Substitutions in a nanobody designed against the bacterial ATP synthase epsilon chain

The target is the bacterial ATP synthase epsilon chain: MAQSQQLTLSVVTPESSIVTDVAVESIILPGEEGQLTILPGHINFITPLRPGTFAYKVGGEFQIAFLSGGFAQVFNGNVSVLAETLDMAQDLDLAATELSVAEYKRELEALKVGTAEYSALVEKRDFALAKIRTAQKKIH

The starting nanobody, numbered sequentially and not by an antibody scheme, is: EVQLVESGGGQVETGGSLRLSCQASGSTSRIVAMAWFRQRPGKEREFVATIFIRFNFVTYGSSVKGRFTISRDNAKSTVYLQMNSLKPEDTAVYYCYAYQRRGDSWGQGTQVTVSS

Predicted starting complex, target first:
């Protein structure tokens, strides 16, 4: 049999299986050191994921979601994405999230850089910004 | 720190079955996934099966899918590998592996020998 460079995806949360063994063209994951793009032939690994945009391409179109964190496993072209929570881009409340970001930015102006309070608020802002990017369906 | 102890290895005939156990002890609350790997004679260590604890989700290497089943007992911090329809090429040292976000742990291994 000729070698197949097929990429399959399964996506689960602790509560449910979202996608099971779907053939995909590519997968985009929010890795801790930056965006990861998984293509057919990618090497094997397990990695934690940070909050951010998760996407996969089927039939020339991306399916785009926000994941709040989790893990990904790649073994021999089989990709398993384990998401703590997963929200499809179209289900995100863009307007509410934009208001939250505006509020966080204002609060940060009043805090001293290097404090635990500042760092915690930066994390909240960055989490919300990642949701905005996902809701706008921006893929880098 | 997590310590892993495998058991259940041994010698079995082609077509037979074995059940491997891996008991985790120590700081087990931080374990994300437990897995089985094997090292066949003259080969590199290869993936066999994974179970993600909080997700209760399992994956298998292609050469064992349909024949091996990974499972766990939450109360005992123990992971099992049920190996059915064994073949001579399944002869290997089987290692238990635990993945934690900031590190990993390996067991010492248990020998499985499948005779023709």
């Amino acid at each position: 049999m000729a070698q197949s460079q097929q990429l399959t995806l399964s996506v689960v949360t602790p509560e449910s299986s979202i996608v099971t063994d779907v053939a995909v063209e590519s997968i985009i994951l929010p890795g801790e050191e930056g965006q990861l793009t998984i293509l057919p032939g990618h090497i094997n690994f397990i990695t934690p994921l940070r909050p951010g945009t998760f996407a996969y391409k089927v039939g020339g179109e991306f399916q785009i979601a926000f994941l709040s964190g989790g893990f990904a496993q790649v073994f021999n072209g089989n990709v398993s994405v384990l998401a703590e929570t997963l929200d499809m881009a179209q289900d995100l409340d863009l307007a509410a999230t934009e208001l939250s970001v505006a509020e966080y930015k204002r609060e940060l102006e009043a805090l001293k850089v290097g404090t635990a309070e500042y760092s915690a608020l930066v994390e909240k802002r960055d989490f919300a910004l990642a949701k905005i990017r996902t809701a706008q369906k921006k893929i880098h | 720190e997590v310590q892993l102890v495998e058991s259940g290895g041994g010698q079995v005939e082609t077509g037979g079955s074995l059940r491997l156990s891996c008991q985790a002890s120590g700081s087990t609350s931080r374990i994300v996934a437990m897995a089985w790997f094997r090292q066949r004679p003259g080969k590199e260590r290869e993936f066999v099966a994974t179970i993600f604890i909080r997700f209760n989700f399992v994956t298998y290497g292609s050469s064992v899918k349909g024949r091996f089943t990974i499972s766990r007992d939450n109360a005992k911090s123990t992971v099992y590998l049920q190996m059915n329809s064994l073949k001579p090429e399944d002869t290997a040292v089987y290692y238990c592996y635990a993945y934690q976000r900031r590190g990993d742990s390996w067991g010492q291994g248990t020998q499985v020998t499948v005779s023709s």

All structures and binding outcomes here are computed predictions, not measurements.

The first variant carries F52T, and its predicted binding is much weaker than that of the starting design, which serves as the reference until a variant improves on it. In the reference, F52 of the binder's CDR2 loop rests against target Q73 and L82. With threonine there, the nanobody has no reliable placement on the target. Threonine is short and partly polar, so it probably cannot cover the leucine as a phenyl ring does. F52 stays.

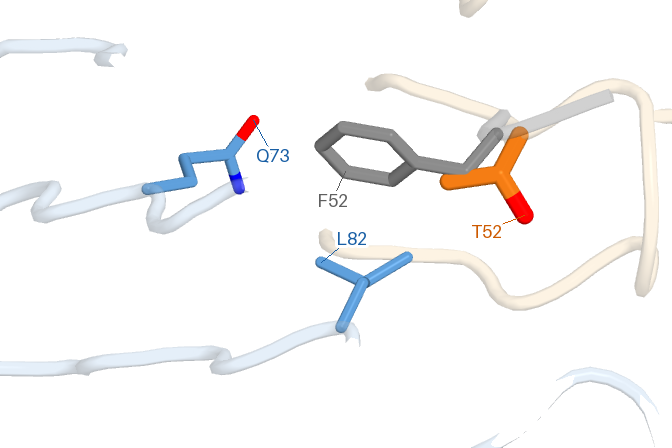
F52T is laid onto the earlier design's pose, with the old side chain in gray, the new one in orange and target Q73 and L82 in blue. In every panel, a dashed line is a polar contact in that particular model; the text counts only contacts that most of the models share.

Once T50R/F52V is in the sequence, affinity is expected to be far lower. Both positions lie in CDR2 and meet target Q73, which touches the ring of F52 and forms a hydrogen bond with T50. The variant yields no trustworthy complex. A long, charged arginine may crowd the space that threonine occupies, and valine, although hydrophobic, has less reach than phenylalanine. Either could be responsible, and neither is kept.

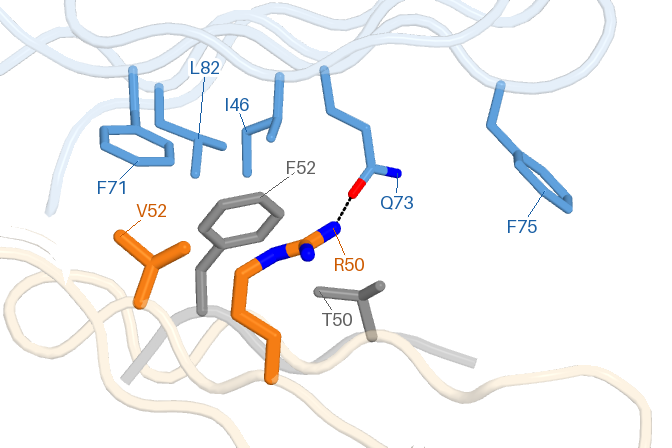
T50R/F52V is shown with target I46, F71, Q73, F75 and L82.

In silico, the affinity of the T59S variant is about on par with the reference. Binder T59, in CDR2, also hydrogen bonds to target Q73, and serine preserves that bond. Nearby, binder F52 picks up a contact with target F71, to no evident benefit. Serine keeps threonine's hydroxyl and lacks its methyl group, which suggests that the methyl contributes little here. The reference retains T59.

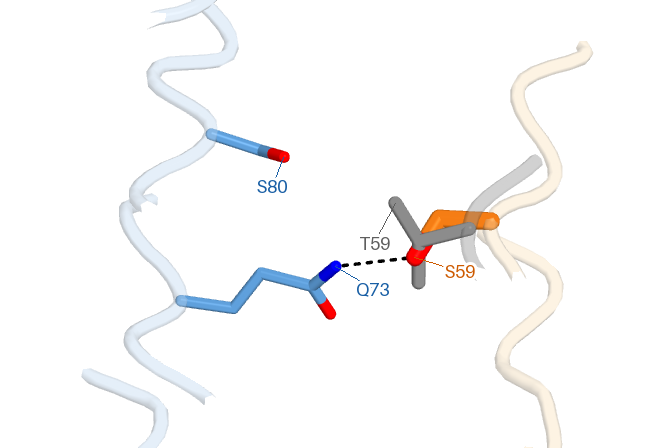
T59S is shown with target Q73 and S80.

With F52Y/Y99H introduced, the binder's predicted affinity for the target falls. In the reference, binder F52 covers target Q73 and L82, while Y99 in CDR3 lies against target I46 and F71. The variant's position is too uncertain to read new contacts from. Tyrosine adds a hydroxyl that may be awkward to bury, and histidine offers a smaller, more polar ring to a hydrophobic patch. The two effects cannot be separated, and the pair is dropped.

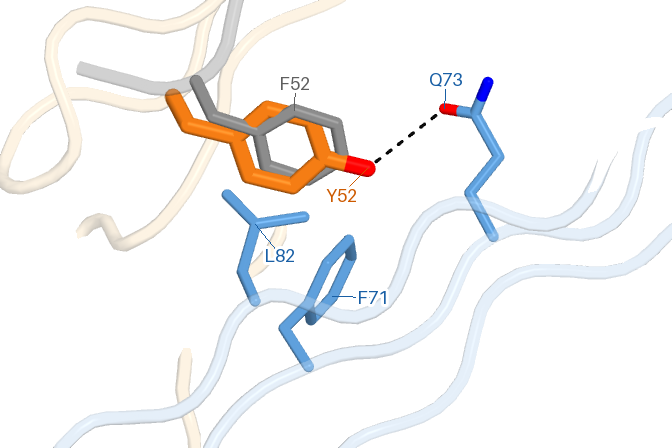
F52Y is shown with target F71, Q73 and L82.

The F55V change is predicted to hurt binding. Binder F55, in CDR2, spreads across target T13, P14, L82 and A83, a largely nonpolar surface. No dependable binding arrangement emerges with valine. A small branched side chain presumably cannot span this surface as a flat ring does, so being hydrophobic seems not to be enough. The starting design remains the reference.

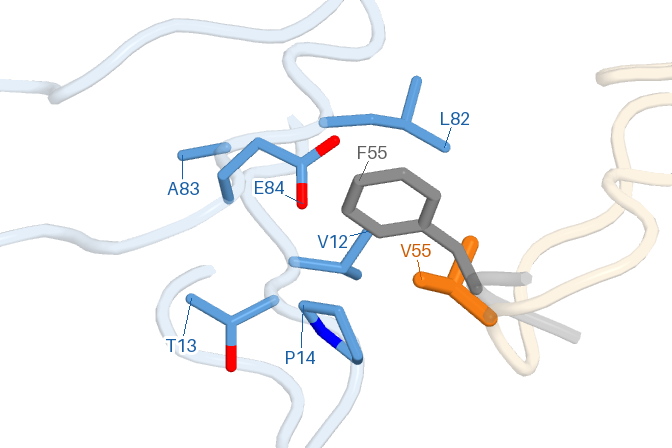
F55V is laid onto the earlier design's pose beside target V12, T13, P14, L82, A83 and E84.

After R102Y, the computed affinity for the target is higher. Binder R102, in CDR3, has no consistent contact with the target, and the tyrosine that replaces it only grazes target E32. So slight a contact does not explain the gain. Removing a positive charge next to binder R101 might help the loop settle, but that is conjecture. R102Y is carried forward, and this variant becomes the reference.

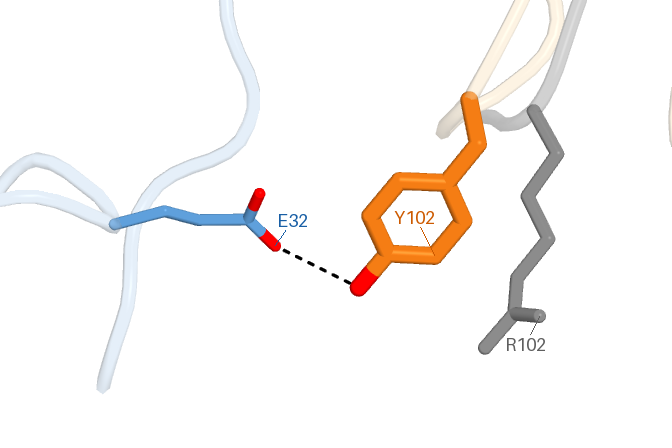
R102Y is shown with target E32.

Against the new reference, R101F is predicted to bind much more weakly. Binder R101, in CDR3, forms a salt bridge with target E32 and leans on target P48. Phenylalanine gives up both and touches target F71 instead. Arginine suits this spot because its long stem can lie along a proline while its charged tip reaches a carboxylate. A contact between rings apparently does not repay that loss, and R101 stays.

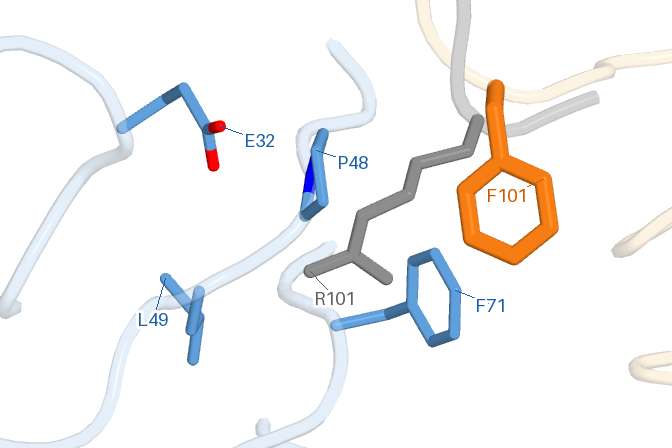
R101F is shown with target E32, P48, L49 and F71.

Once F52H is in place, affinity is expected to be far lower. In the current reference, binder F52 touches target I46 as well as Q73 and L82. With histidine, the prediction does not arrive at a convincing complex. Histidine is aromatic, but it is smaller and more polar than phenylalanine, and its nitrogens are costly to bury beside isoleucine and leucine. Taken with F52T, this suggests that the position needs ample nonpolar surface. The substitution is discarded.

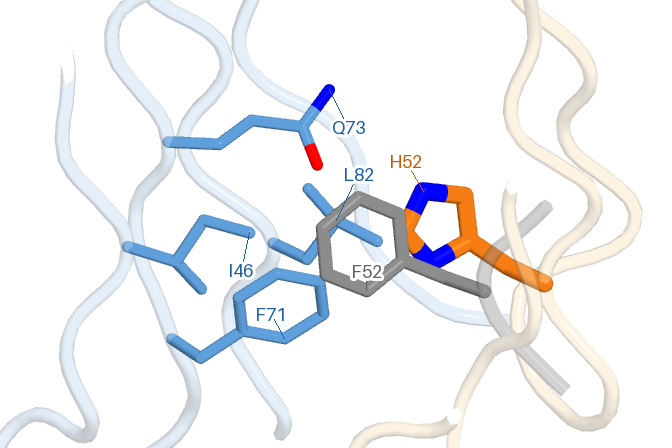
F52H is shown with target I46, F71, Q73 and L82.

In silico, the affinity of the F55P variant declines sharply relative to the reference. The binder ring that lies over target T13, P14, L82 and A83 is gone, and the nanobody can no longer be placed with confidence. Proline offers little reach, restricts the backbone and removes an amide hydrogen. It may therefore distort CDR2 as well as leave the patch uncovered. The reference is unchanged.

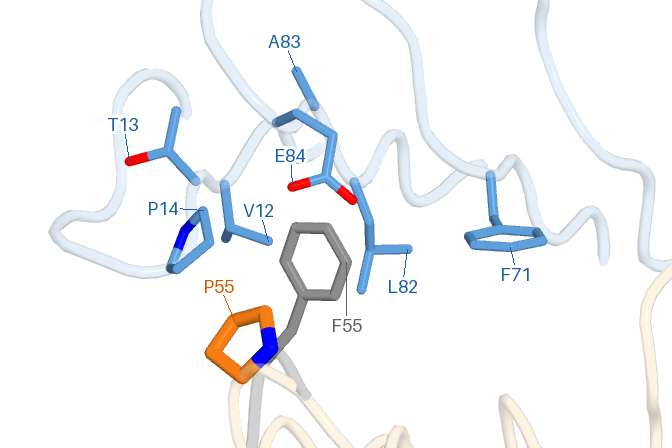
F55P is laid onto the earlier design's pose beside target V12, T13, P14, F71, L82, A83 and E84.

With F55M introduced, modelled affinity falls steeply. Again there is no reliable complex to compare with the contacts that binder F55 makes around target P14 and L82. Methionine is a useful comparison because it is hydrophobic and approaches phenylalanine in volume, yet it is a flexible chain. Since valine, proline and methionine all fare poorly, the likely preference is for a broad, rigid aromatic face. F55 is retained.

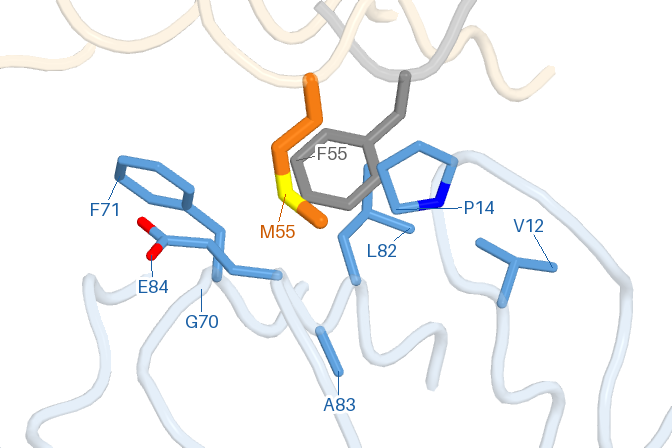
F55M is shown with target V12, P14, G70, F71, L82, A83 and E84.

The Y97K change is predicted to hurt binding badly. Binder Y97, at the base of CDR3, only brushes target I46, and lysine makes no lasting contact at all. Elsewhere, binder Y99 loses its contact with target F71, while binder F55 gains one with target E84. The direct loss looks too small for the outcome. One possible reading is that Y97 supports the neighboring side chains and that a flexible, charged lysine cannot. A residue can matter while scarcely touching the target, and Y97 stays.

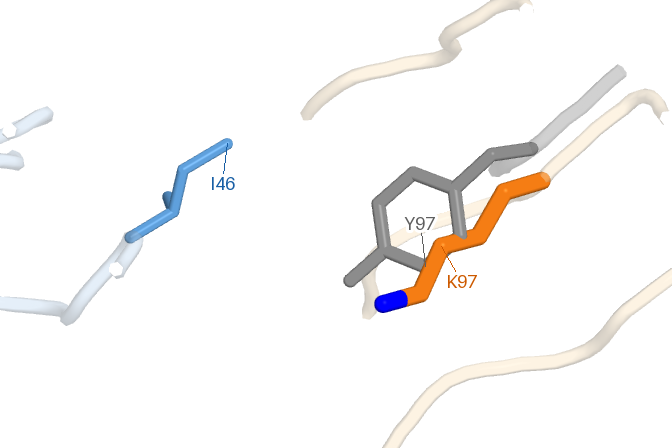
Y97K is shown with target I46.

After R54Q/Y99D, the predicted affinity is much lower. In the reference, R54 in CDR2 forms a salt bridge with target E84, and binder Y99 sits against target I46 and F71. The variant has no well-defined binding position. Neutral glutamine cannot maintain a salt bridge, and aspartate puts a short, charged group where a ring meets hydrophobic residues. Both are plausible costs, but their shares are unknown. Neither substitution is carried forward.

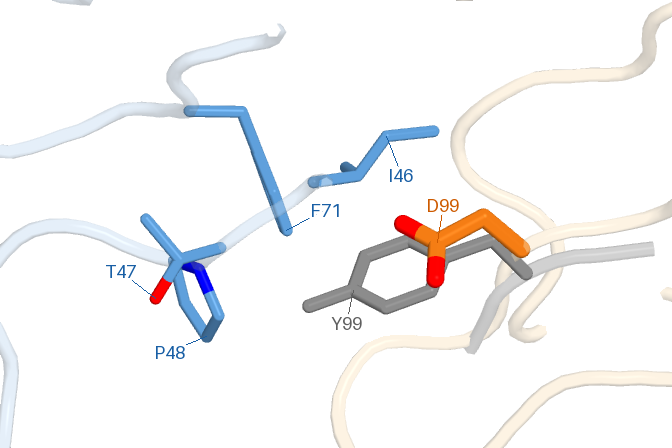
Y99D is shown with target I46, T47, P48 and F71.

Compared with the reference, F52W is predicted to bind more strongly. Tryptophan keeps the contacts of phenylalanine with target I46, Q73 and L82, extends to target F71 and adds a hydrogen bond to Q73. Binder T50 loses its own hydrogen bond to that glutamine in this structure. The indole ring combines a larger nonpolar face with a hydrogen bond donor, which seems well matched to a polar side chain set among hydrophobic ones. Histidine also has a donor but lacks the surface, so a donor alone is unlikely to suffice. The reference now carries F52W/R102Y.

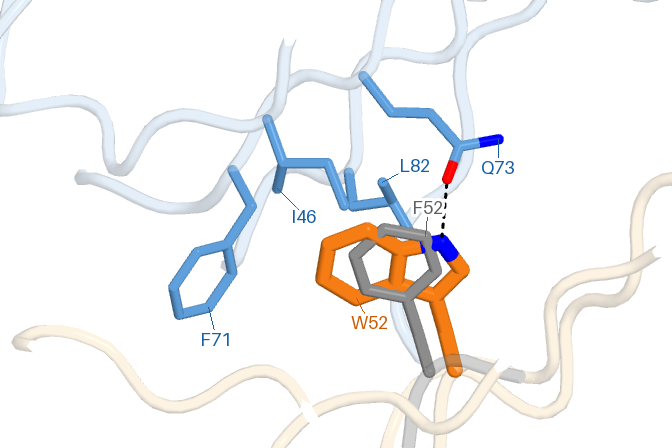
F52W is shown with target I46, F71, Q73 and L82.

Once R101Y is in the sequence, affinity is expected to be lower. Binder R101 now touches target P48 and F71 while holding its salt bridge to target E32, and tyrosine retains only the F71 contact. Although a tyrosine hydroxyl can hydrogen bond to glutamate, no such bond appears for Y101. Both rings tried here lose the salt bridge and the proline contact, which points to the value of arginine's charge and reach. R101 is kept.

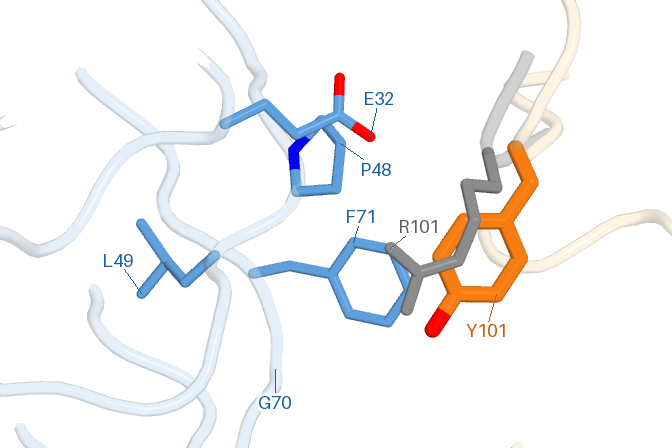
R101Y is shown with target E32, P48, L49, G70 and F71.

In silico, the affinity of the F55W/F57Y variant improves over the reference. Both substitutions lie in CDR2. Binder W55 preserves the contacts that F55 has with target V12, T13, P14, L82 and A83, reaches target F71 and hydrogen bonds to the backbone of A83. Binder Y57 lies on target V12, S80 and L82, just as F57 does, and adds a hydrogen bond to S80. Each keeps an aromatic face while supplying a polar group that finds a partner. That probably underlies the gain, though neither is tested alone. Both are carried forward.

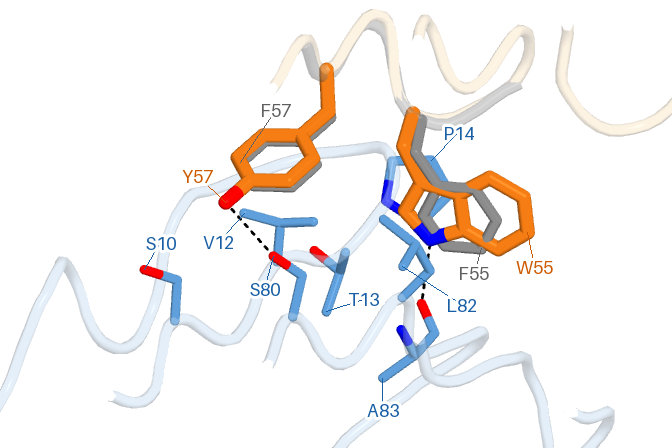
F55W/F57Y is shown with target S10, V12, T13, P14, S80, L82 and A83.

The best design overall carries F52W/F55W/F57Y/R102Y: EVQLVESGGGQVETGGSLRLSCQASGSTSRIVAMAWFRQRPGKEREFVATIWIRWNYVTYGSSVKGRFTISRDNAKSTVYLQMNSLKPEDTAVYYCYAYQRYGDSWGQGTQVTVSS

It is predicted to bind far better than the starting nanobody, and its interface is modelled with confidence. In this complex, binder T50 again hydrogen bonds to target Q73, and binder Y102 forms a hydrogen bond with target E32.

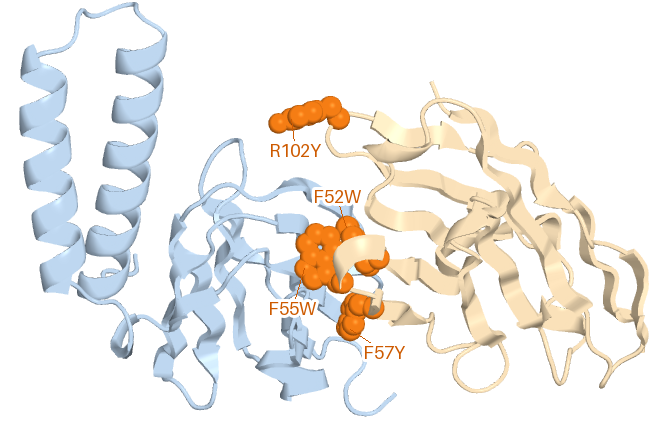
The whole final complex is shown with the target in pale blue, the binder in pale orange and the side chains of F52W/F55W/F57Y/R102Y as orange spheres.

For this target, the predictions favor a binder that lays large aromatic side chains across the exposed strand residues V12, I46, F71 and L82. CDR2 supplies much of that cover, with tryptophan at 52 and the combination of tryptophan at 55 and tyrosine at 57, each also making a hydrogen bond. Binder Y99 extends the aromatic surface, and Y97 appears to support it. Binder V32 in CDR1 meets target F71, and framework residues F37 and F47 meet target F75, although these positions are untested.

Around that core, the favored design has small hydroxyl side chains at binder positions 50 and 59 facing target Q73, with serine about as good as threonine at 59. Binder arginines at 101 and 54 pair with target E32 and E84, respectively. The evidence is firmer for 101, since 54 is never changed alone. At binder position 102, tyrosine is preferred to arginine. The predictions argue against smaller or nonaromatic side chains at 52 and 55, lysine at 97 and neutral rings at 101, and, less certainly, against small polar residues at 99. They favor keeping the salt bridges and the aromatic packing, and adding polar groups where the target offers a partner.